# Designing a minibinder against a Dyadobacter lipocalin-like protein

The target was a lipocalin-like domain-containing protein from Dyadobacter.

Target sequence: MRKLAILFFALGIFSCKKDKESFAPENYLFSAEKNDEKWTGTTEISLQAPDSDTLTLLFKANNSNEVLWVKIKFNEIGSYPLKGNQAGYYSTVGGDVISSNYVMANGDVGHLTVTKYNPAQKLIEGTFDISLTKQYANPENNINILKFANGCFKWKLLK

Starting binder: NDLYDMTAEEIVTFLEQLLIPLEVRAANASPKAQRRVARASRAVERFAAKVEKAGKPRPSAEDRREARRILRSFRRIRRRLDREDAQ

Predicted starting complex, target first:
């Protein structure tokens, strides 16, 4: 009994799926590890155009000064391997002065998975794992690779 | 950061990345904001094509001035989108 209670408490810290569905969720949050450190923020999702099947996902942190973006050819629930110009990251000061950017280079791997899609409820949930290579930084840094691991996101339009 | 230490290709990638959140926000914004984003997108495409055609790693002073004009248009678009969200 004490082991089950401890396990339930440890498993109940955070979940993108099970624990959030039973109450009023924060409907556009994401969580990930960025180079092994917790990295959280808000999710924005949009079709590129009204009759396009290209879905753009933004994961924004630090008052939108950090943006991880993903583009997929959306086909509902499934796994989406990412390549080339389908993902990237940038950081800014004040939203328009570049501090760094990272791109998908040769050898970088990325996947985004849509695990829940309900168009009637305007809901999309999923996971991601993405590796990116530094293209530019000012001031220079020694962080050549960004690994976004164990990413999970939810987006539900409330209005 | 006035783009001075960036290669031409780095500037193109930066402009392309900064445009993405504007496109996402504009999808549900006013027709005027959408038209401004569309014009900015075409300006980035033209700049990228020019950089590719030139094939030079160092941007010219003209290239930097053009990139700065595009960045100013992004700022104006962002301010409009912020005003629309506040209403």
């Amino acid at each position: 009994m004490r082991k089950l209670a401890i396990l339930f408490f440890a498993l109940g810290i955070f979940s993108c799926k099970k624990d959030k569905e039973s109450f009023a969720p924060e409907n556009y949050l994401f969580s990930a590890e960025k180079n092994d450190e917790k990295w959280t923020g808000t999710t924005e999702i949009s079709l590129q155009a009204p009759d396009s099947d290209t879905l753009t996902l933004l994961f924004k942190a630090n008052n939108s000064n950090e943006v991880l973006w993903v583009k997929i050819k959306f086909n509902e629930i499934g796994s989406y391997p990412l390549k080339g110009n389908q993902a990237g990251y940038y950081s800014t000061v004040g939203g328009d002065v570049i501090s760094s950017n990272y791109v998908m280079a040769n050898g970088d791997v990325g996947h985004l998975t849509v695990t829940k899609y309900n168009p009637a409820q305007k809901l999309i949930e999923g996971t991601f794992d993405i590796s990116l290579t530094k293209q530019y930084a000012n001031p220079e840094n020694n962080i050549n690779i960004l690994k976004f691991a164990n990413g999970c996101f939810k987006w539900k339009l409330l209005k | 950061n006035d783009l001075y230490d960036m290669t031409a290709e780095e500037i193109v990638t930066f402009l392309e990345q900064l445009l993405i959140p504007l496109e996402v926000r504009a999808a549900n914004a006013s027709p005027k904001a959408q038209r401004r984003v569309a014009r900015a997108s075409r300006a980035v495409e033209r700049f990228a094509a020019k950089v590719e055609k030139a094939g030079k790693p160092r941007p010219s002073a003209e290239d930097r001035r053009e990139a700065r004009r595009i960045l100013r248009s992004f700022r104006r678009i962002r301010r409009r989108l912020d005003r629309e969200d506040a209403q």

All structures, and the effects of every substitution, were computed predictions rather than measurements.

Step 1. The prediction for E10D was a neutral change. In the binder's first helix, Glu10 had rested against the target's Gln135 and Tyr136. The shorter aspartate kept the charge but reached only Gln135, suggesting that its tyrosine contact was dispensable. The starting design remained the template, the best design so far.

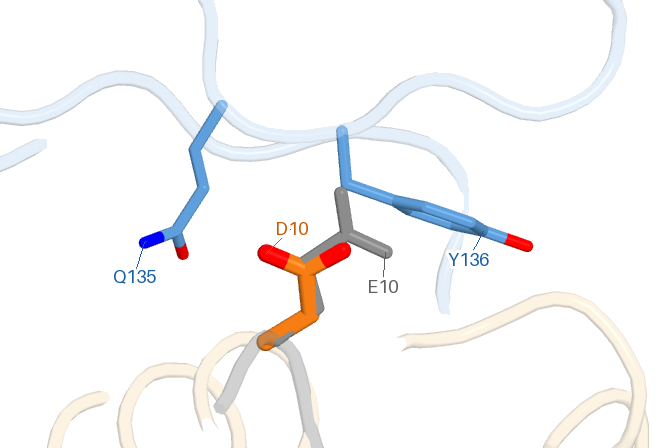
E10D beside Gln135 and Tyr136, with the old side chain in gray, the new one in orange and target residues in blue. Here and below, any dashes link polar atoms that lie close in one sampled model; the description keeps to bonds found in a majority of the models.

Step 2. Our model estimated that E10R diminished binding. Arginine still met the target's Tyr136 and formed a hydrogen bond to the backbone of Gln135. Its greater length or reversed charge may have outweighed that bond.

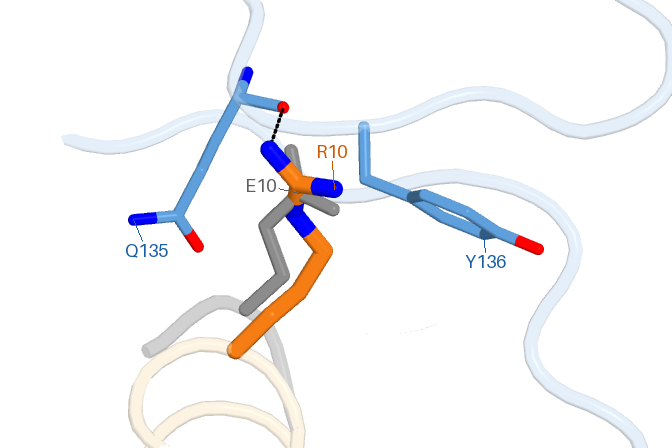
E10R beside the target's Gln135 and Tyr136.

Step 3. The computed binding verdict on R78V was steady. Arg78, in the binder's third helix, had formed a salt bridge with the target's Asp96, whereas valine made no lasting contact. The bridge seemed expendable, perhaps because binder Arg75 paired with the same aspartate. The substitution was not kept.

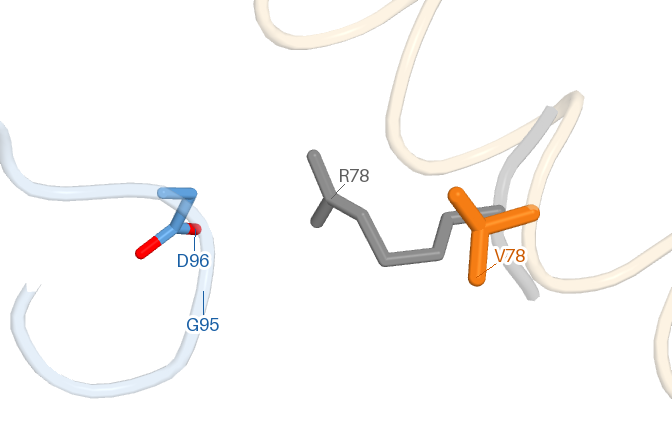
R78V with the target's Gly95 and Asp96.

Step 4. Evaluated with E10F, the binder was predicted to bind more weakly than the template. Phenylalanine touched the target's Gln135 and Tyr136 as glutamate had, but binder Thr13 lost its hydrogen bond to Gln135. Together with the arginine result, this suggested that large side chains fit poorly here.

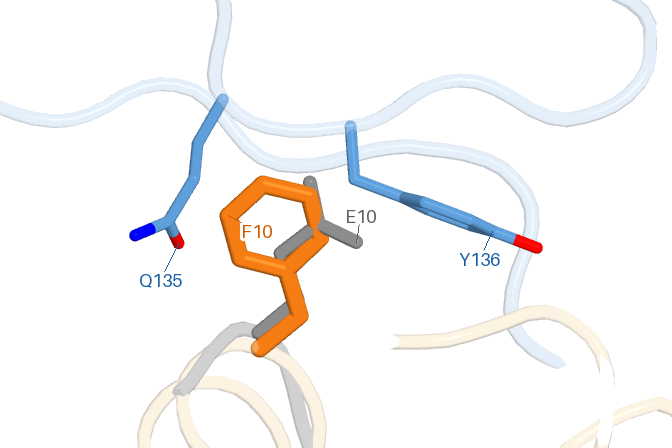
E10F near the target's Gln135 and Tyr136.

Step 5. With D5K and I20L, the binder's predicted affinity fell. Lys5, in the opening loop, grazed the target's Tyr136 and Asn138, where aspartate had made no stable contact. Leu20, in the first helix, kept isoleucine's target partners, Trp69 and Lys71. Binder Asn28 gained a hydrogen bond to the backbone of target Lys159, but binder Thr13 lost its bond to Gln135. Neither substitution could be blamed alone.

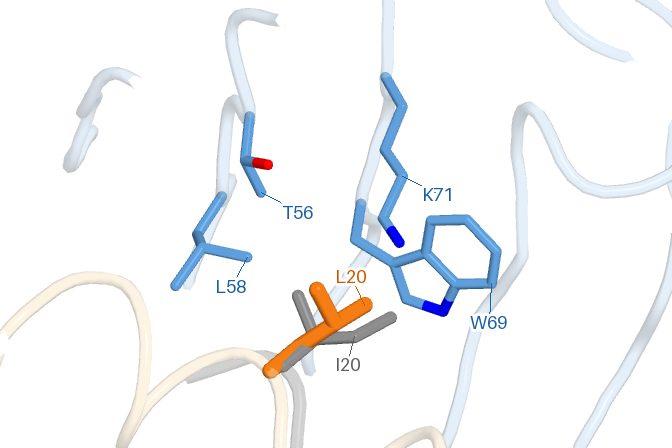
I20L among the target's Thr56, Leu58, Trp69 and Lys71.

Step 6. With D5L, the modelled complex seemed just as tightly bound. Unlike aspartate, leucine brushed the target's Tyr136 and Asn138, but probably buried too little hydrophobic surface to matter. The template kept Asp5.

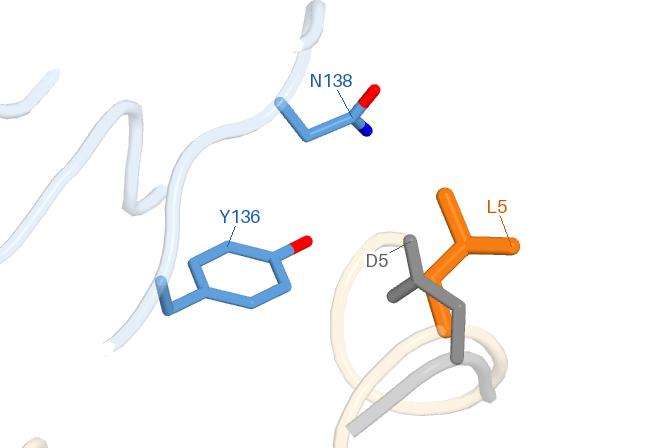
D5L near the target's Tyr136 and Asn138.

Step 7. N1D with E10S came out as neutral in the prediction. Binder Asn1 had skimmed the target's Val97, Tyr136 and Asn138, and aspartate gave up those faint contacts. Ser10 held on to target Gln135 but not Tyr136, again suggesting that a short polar residue sufficed. Neither substitution was carried forward.

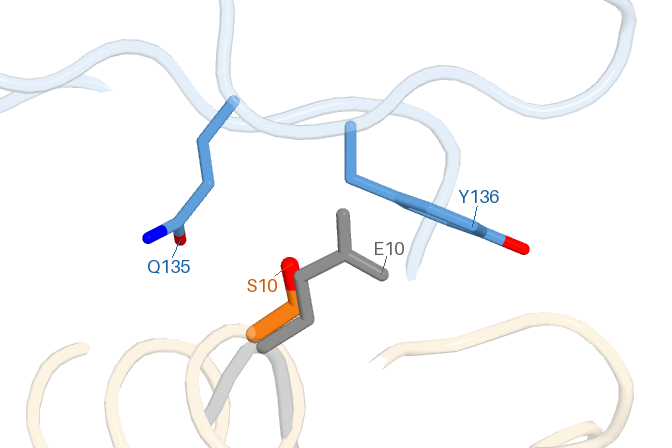
E10S beside the target's Gln135 and Tyr136.

Step 8. By our model's estimate, P21A boosted binding. Pro21, in the binder's first helix, had pressed against the target's Leu58 and Tyr90. Alanine touched them only lightly, while binder Val24 gained contact with target Ile45. Proline lacks the backbone hydrogen bond donor that a regular helix needs, so replacing it may have let the helix settle better. This design became the template.

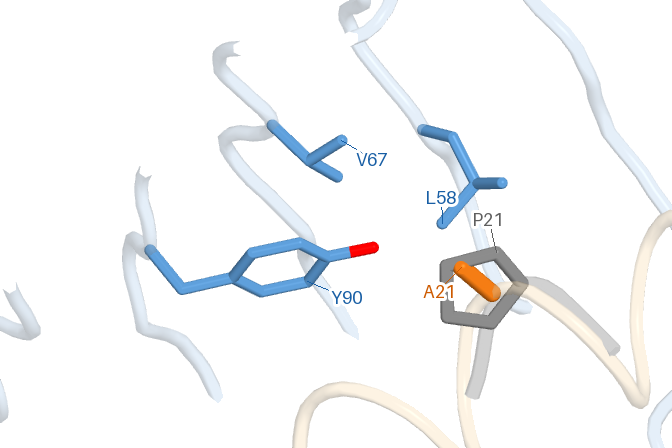
P21A with the target's Leu58, Val67 and Tyr90.

Step 9. For F14I with L71I, the verdict was that predicted binding held steady. Phe14, in the binder's first helix, had lain against the target's Ile98, Ser100 and Asn101, and isoleucine exchanged Ser100 for Tyr136. In the third helix, position 71 traded a faint contact with target Ile98 for one with Asp96. Both positions stayed hydrophobic, which may explain the tolerance. The template was unchanged.

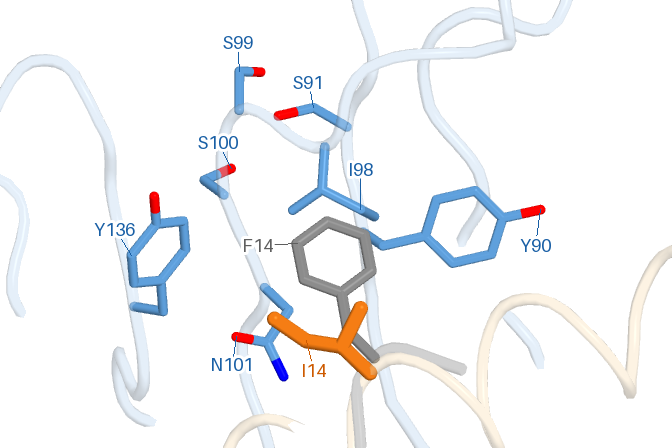
F14I among the target's Ile98, Ser100, Asn101 and Tyr136.

Step 10. D5L was evaluated on the Ala21 template, and the two binders were predicted to bind equally well. Aspartate had grazed the target's Tyr136, and leucine also grazed Asn138. Binder Asn1 gained hydrogen bonds to the target backbone at Asp96 and Ile98, without evident benefit, so Asp5 stayed.

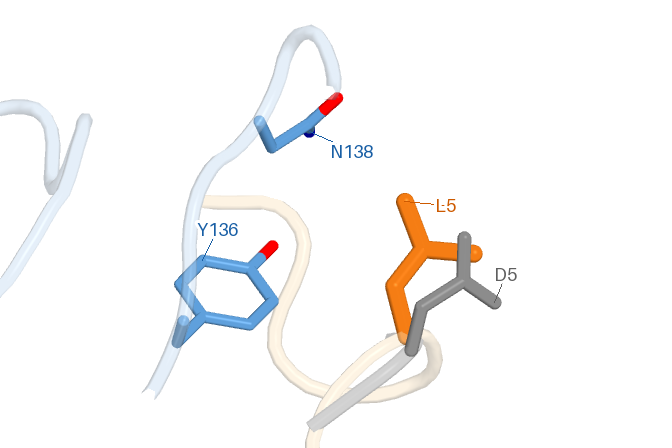
D5L beside the target's Tyr136 and Asn138.

Step 11. With D2N and L18M, predicted affinity rose. In the binder's opening loop, Asn2 lightly touched the target's Tyr136 and Asn138, where aspartate had found no steady partner. In the first helix, Met18 lay against target Tyr90 just as leucine had. Binder Gln17 gained a hydrogen bond to target Asn101, and Asn1 made the backbone bonds seen in step 10. Removing a negative charge or adding methionine's flexibility may have helped, but the two were not tested separately. Both entered the template.

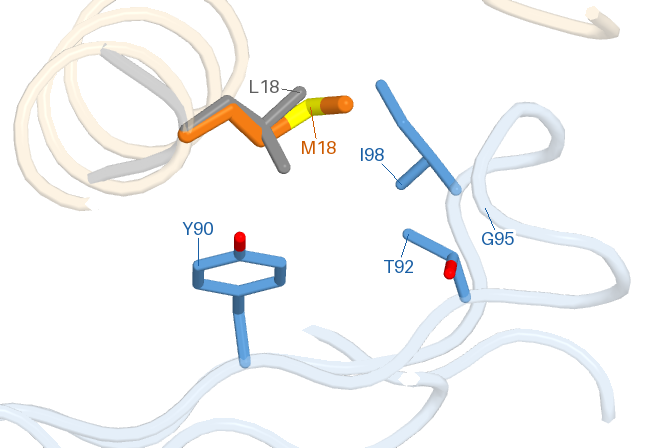
L18M among the target's Tyr90, Thr92, Gly95 and Ile98.

Step 12. With L71F, the modelled complex looked as tightly bound as before. Leucine and phenylalanine both rested on the target's Ile98, so the larger ring found no new partner. The template kept Leu71.

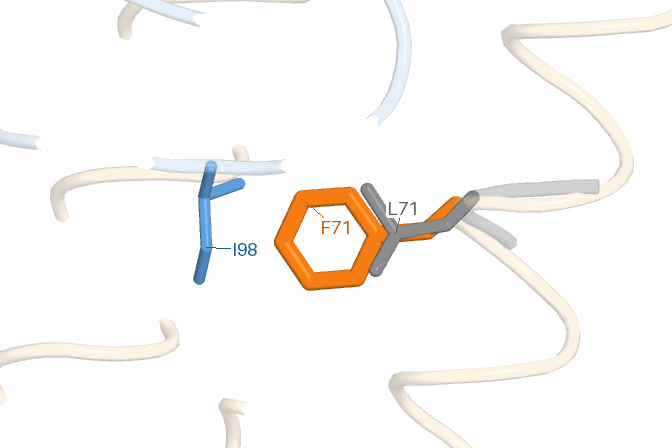
L71F beside the target's Ile98.

Step 13. In sum, F14M with V24F was a large predicted setback. Binder Phe14 had by now spanned the target's Tyr90, Ile98, Ser100, Asn101 and Tyr136, while methionine kept only Ile98 and Asn101. Farther along the helix, Phe24 retained valine's contacts with target Glu44, Ile45, Thr56 and Leu58 and added Ser46. Binder Ala21, however, came away from target Leu58 and Tyr90. The new ring may have propped the helix off the surface, though either substitution could have contributed.

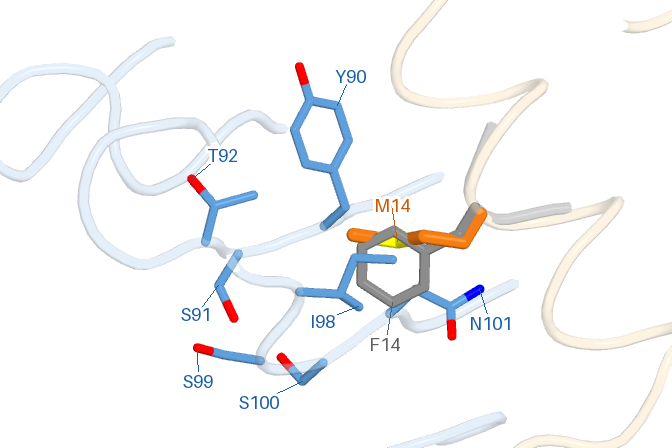
F14M among the target's Tyr90, Ile98, Ser100 and Asn101.

Step 14. Our model estimated that I20W weakened binding. Tryptophan met the same target residues as isoleucine, Trp69 and Lys71, but binder Gln17 lost a hydrogen bond to the backbone of target Tyr102. The bulky ring may have shifted the helix, and the template kept Ile20.

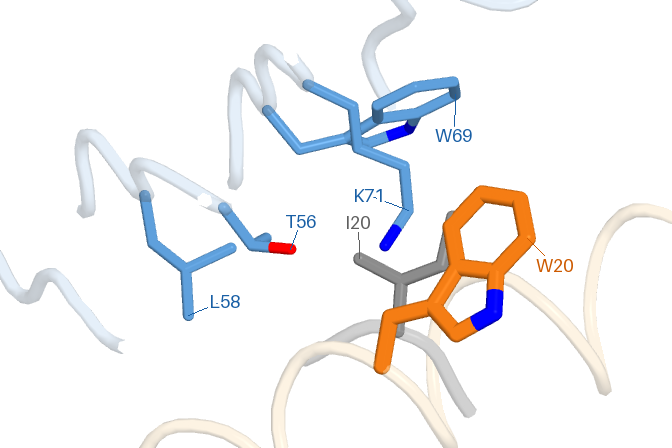
I20W with the target's Thr56, Leu58, Trp69 and Lys71.

Step 15. The computed verdict on I20F with R75N was sharply worsened binding. Phe20 added target Thr56 to the existing Trp69 and Lys71 contacts. Asn75 still touched target Asp96 but, being uncharged, could not keep the salt bridge. Binder Arg78 lost its bridge too, and Asn1 its bond to the Asp96 backbone. Leaving that aspartate without a positive partner was plausibly costly, although bulk at position 20 may have shared the blame.

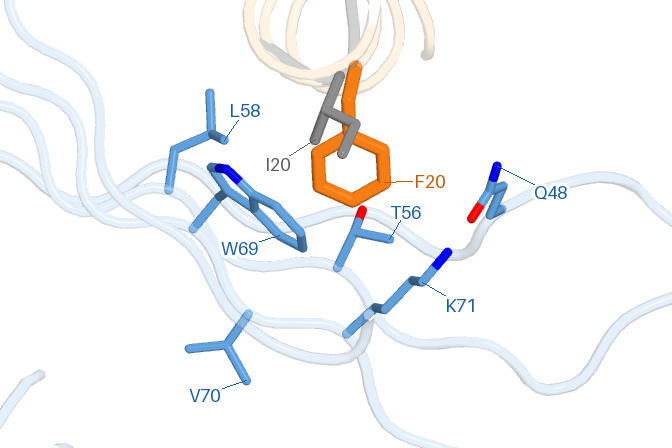
I20F near the target's Thr56, Trp69 and Lys71.

Step 16. Evaluated with A21S, the binder was expected to bind as strongly as the template. Serine replaced alanine's packing against the target's Leu58 and Tyr90 with a hydrogen bond to Tyr90. It appeared an even trade between small side chains, and Ala21 stayed.

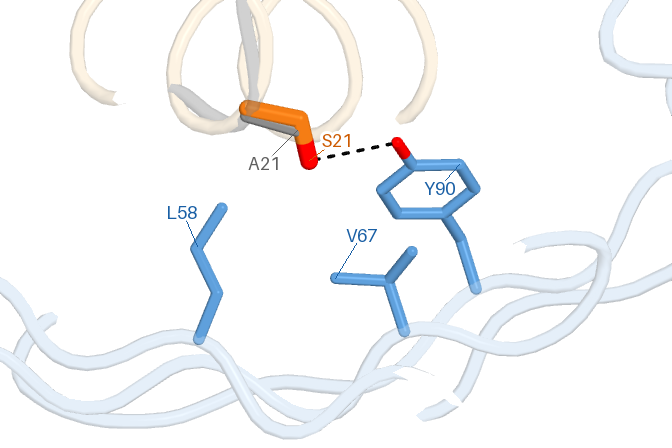
A21S with the target's Leu58, Val67 and Tyr90.

Step 17. With F14A and A21I, predicted affinity fell steeply. Of phenylalanine's broad footprint on the target, Ala14 kept only Ile98, while Ile21 touched target Leu58 but lost Tyr90. Binder Gln17 lost its hydrogen bonds to target Asn101 and Tyr102, and new bonds, including one to Trp69, did not compensate. A cavity at position 14, crowding at 21, or both could have been responsible.

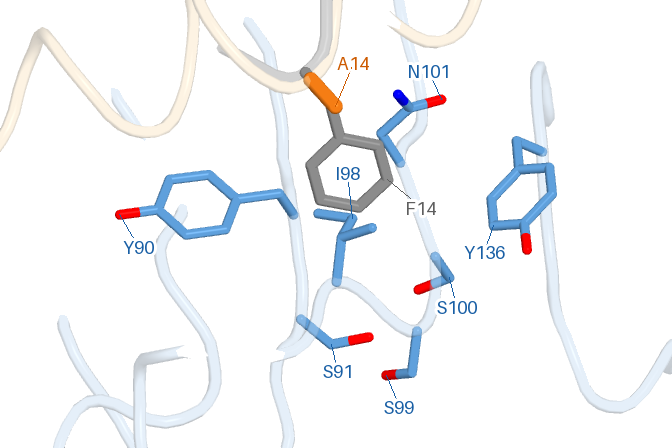
F14A among the target's Tyr90, Ile98, Ser100, Asn101 and Tyr136.

Step 18. With F14N and M18I, the modelled complex seemed no tighter or looser. Asn14 reached only the target's Ile98 and Asn101, but hydrogen-bonded to Asn101 as binder Gln17 let go of it. Ile18 preserved methionine's contact with target Tyr90, and binder Arg78 gained a bond to the backbone of target Gly94. Polar contacts may have offset the lost packing. Neither substitution was kept.

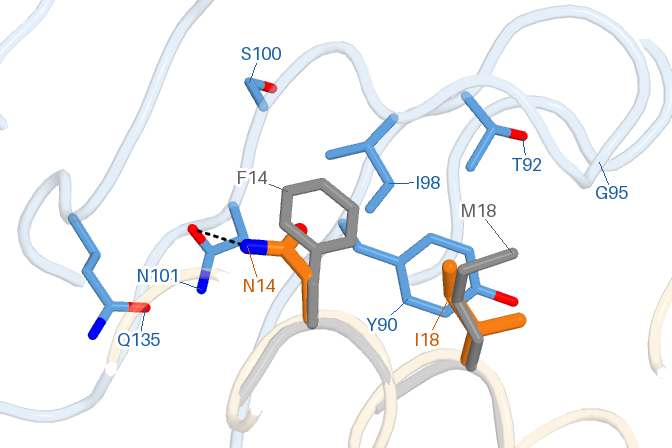
F14N and M18I among the target's Tyr90, Ile98, Ser100 and Asn101.

The best design overall was the template from step 11, carrying D2N, L18M and P21A. It was predicted to bind better than the starting binder, and its interface was modelled with confidence.

Final binder: NNLYDMTAEEIVTFLEQMLIALEVRAANASPKAQRRVARASRAVERFAAKVEKAGKPRPSAEDRREARRILRSFRRIRRRLDREDAQ

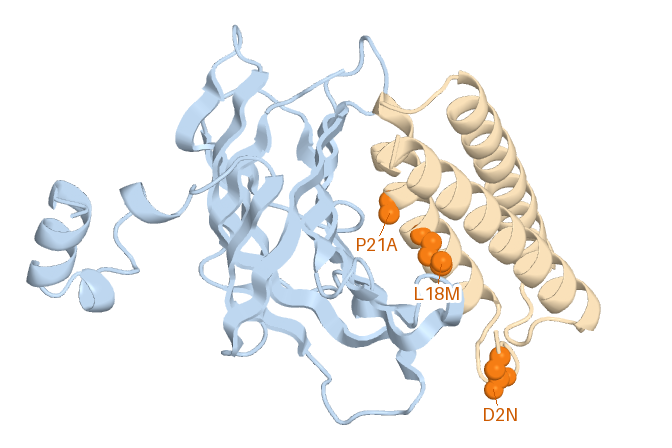
The final complex, with the target in pale blue, the binder in pale orange and the side chains changed by D2N, L18M and P21A as orange spheres.

For this target, the predictions favored a binder whose first helix lay closely across the target's strands. That meant a small residue at binder position 21, alanine or serine, near target Tyr90. It also meant moderately sized hydrophobic residues at 18, 20 and 24, facing target Tyr90, Trp69 and Leu58 respectively. Binder Phe14 covered the patch around target Ile98 and Asn101, though isoleucine and asparagine were tolerated in paired substitutions. Among the polar positions, the predictions favored glutamate or a shorter polar residue at 10, with Gln17 supplying hydrogen bonds and Arg75 offering a positive charge to target Asp96.

They disfavored proline at binder position 21, arginine or phenylalanine at 10, and tryptophan at 20, where every design that replaced isoleucine fared worse. The largest predicted losses came from pairs: trimming Phe14 while enlarging position 21 or 24, and enlarging position 20 while removing the charge of Arg75.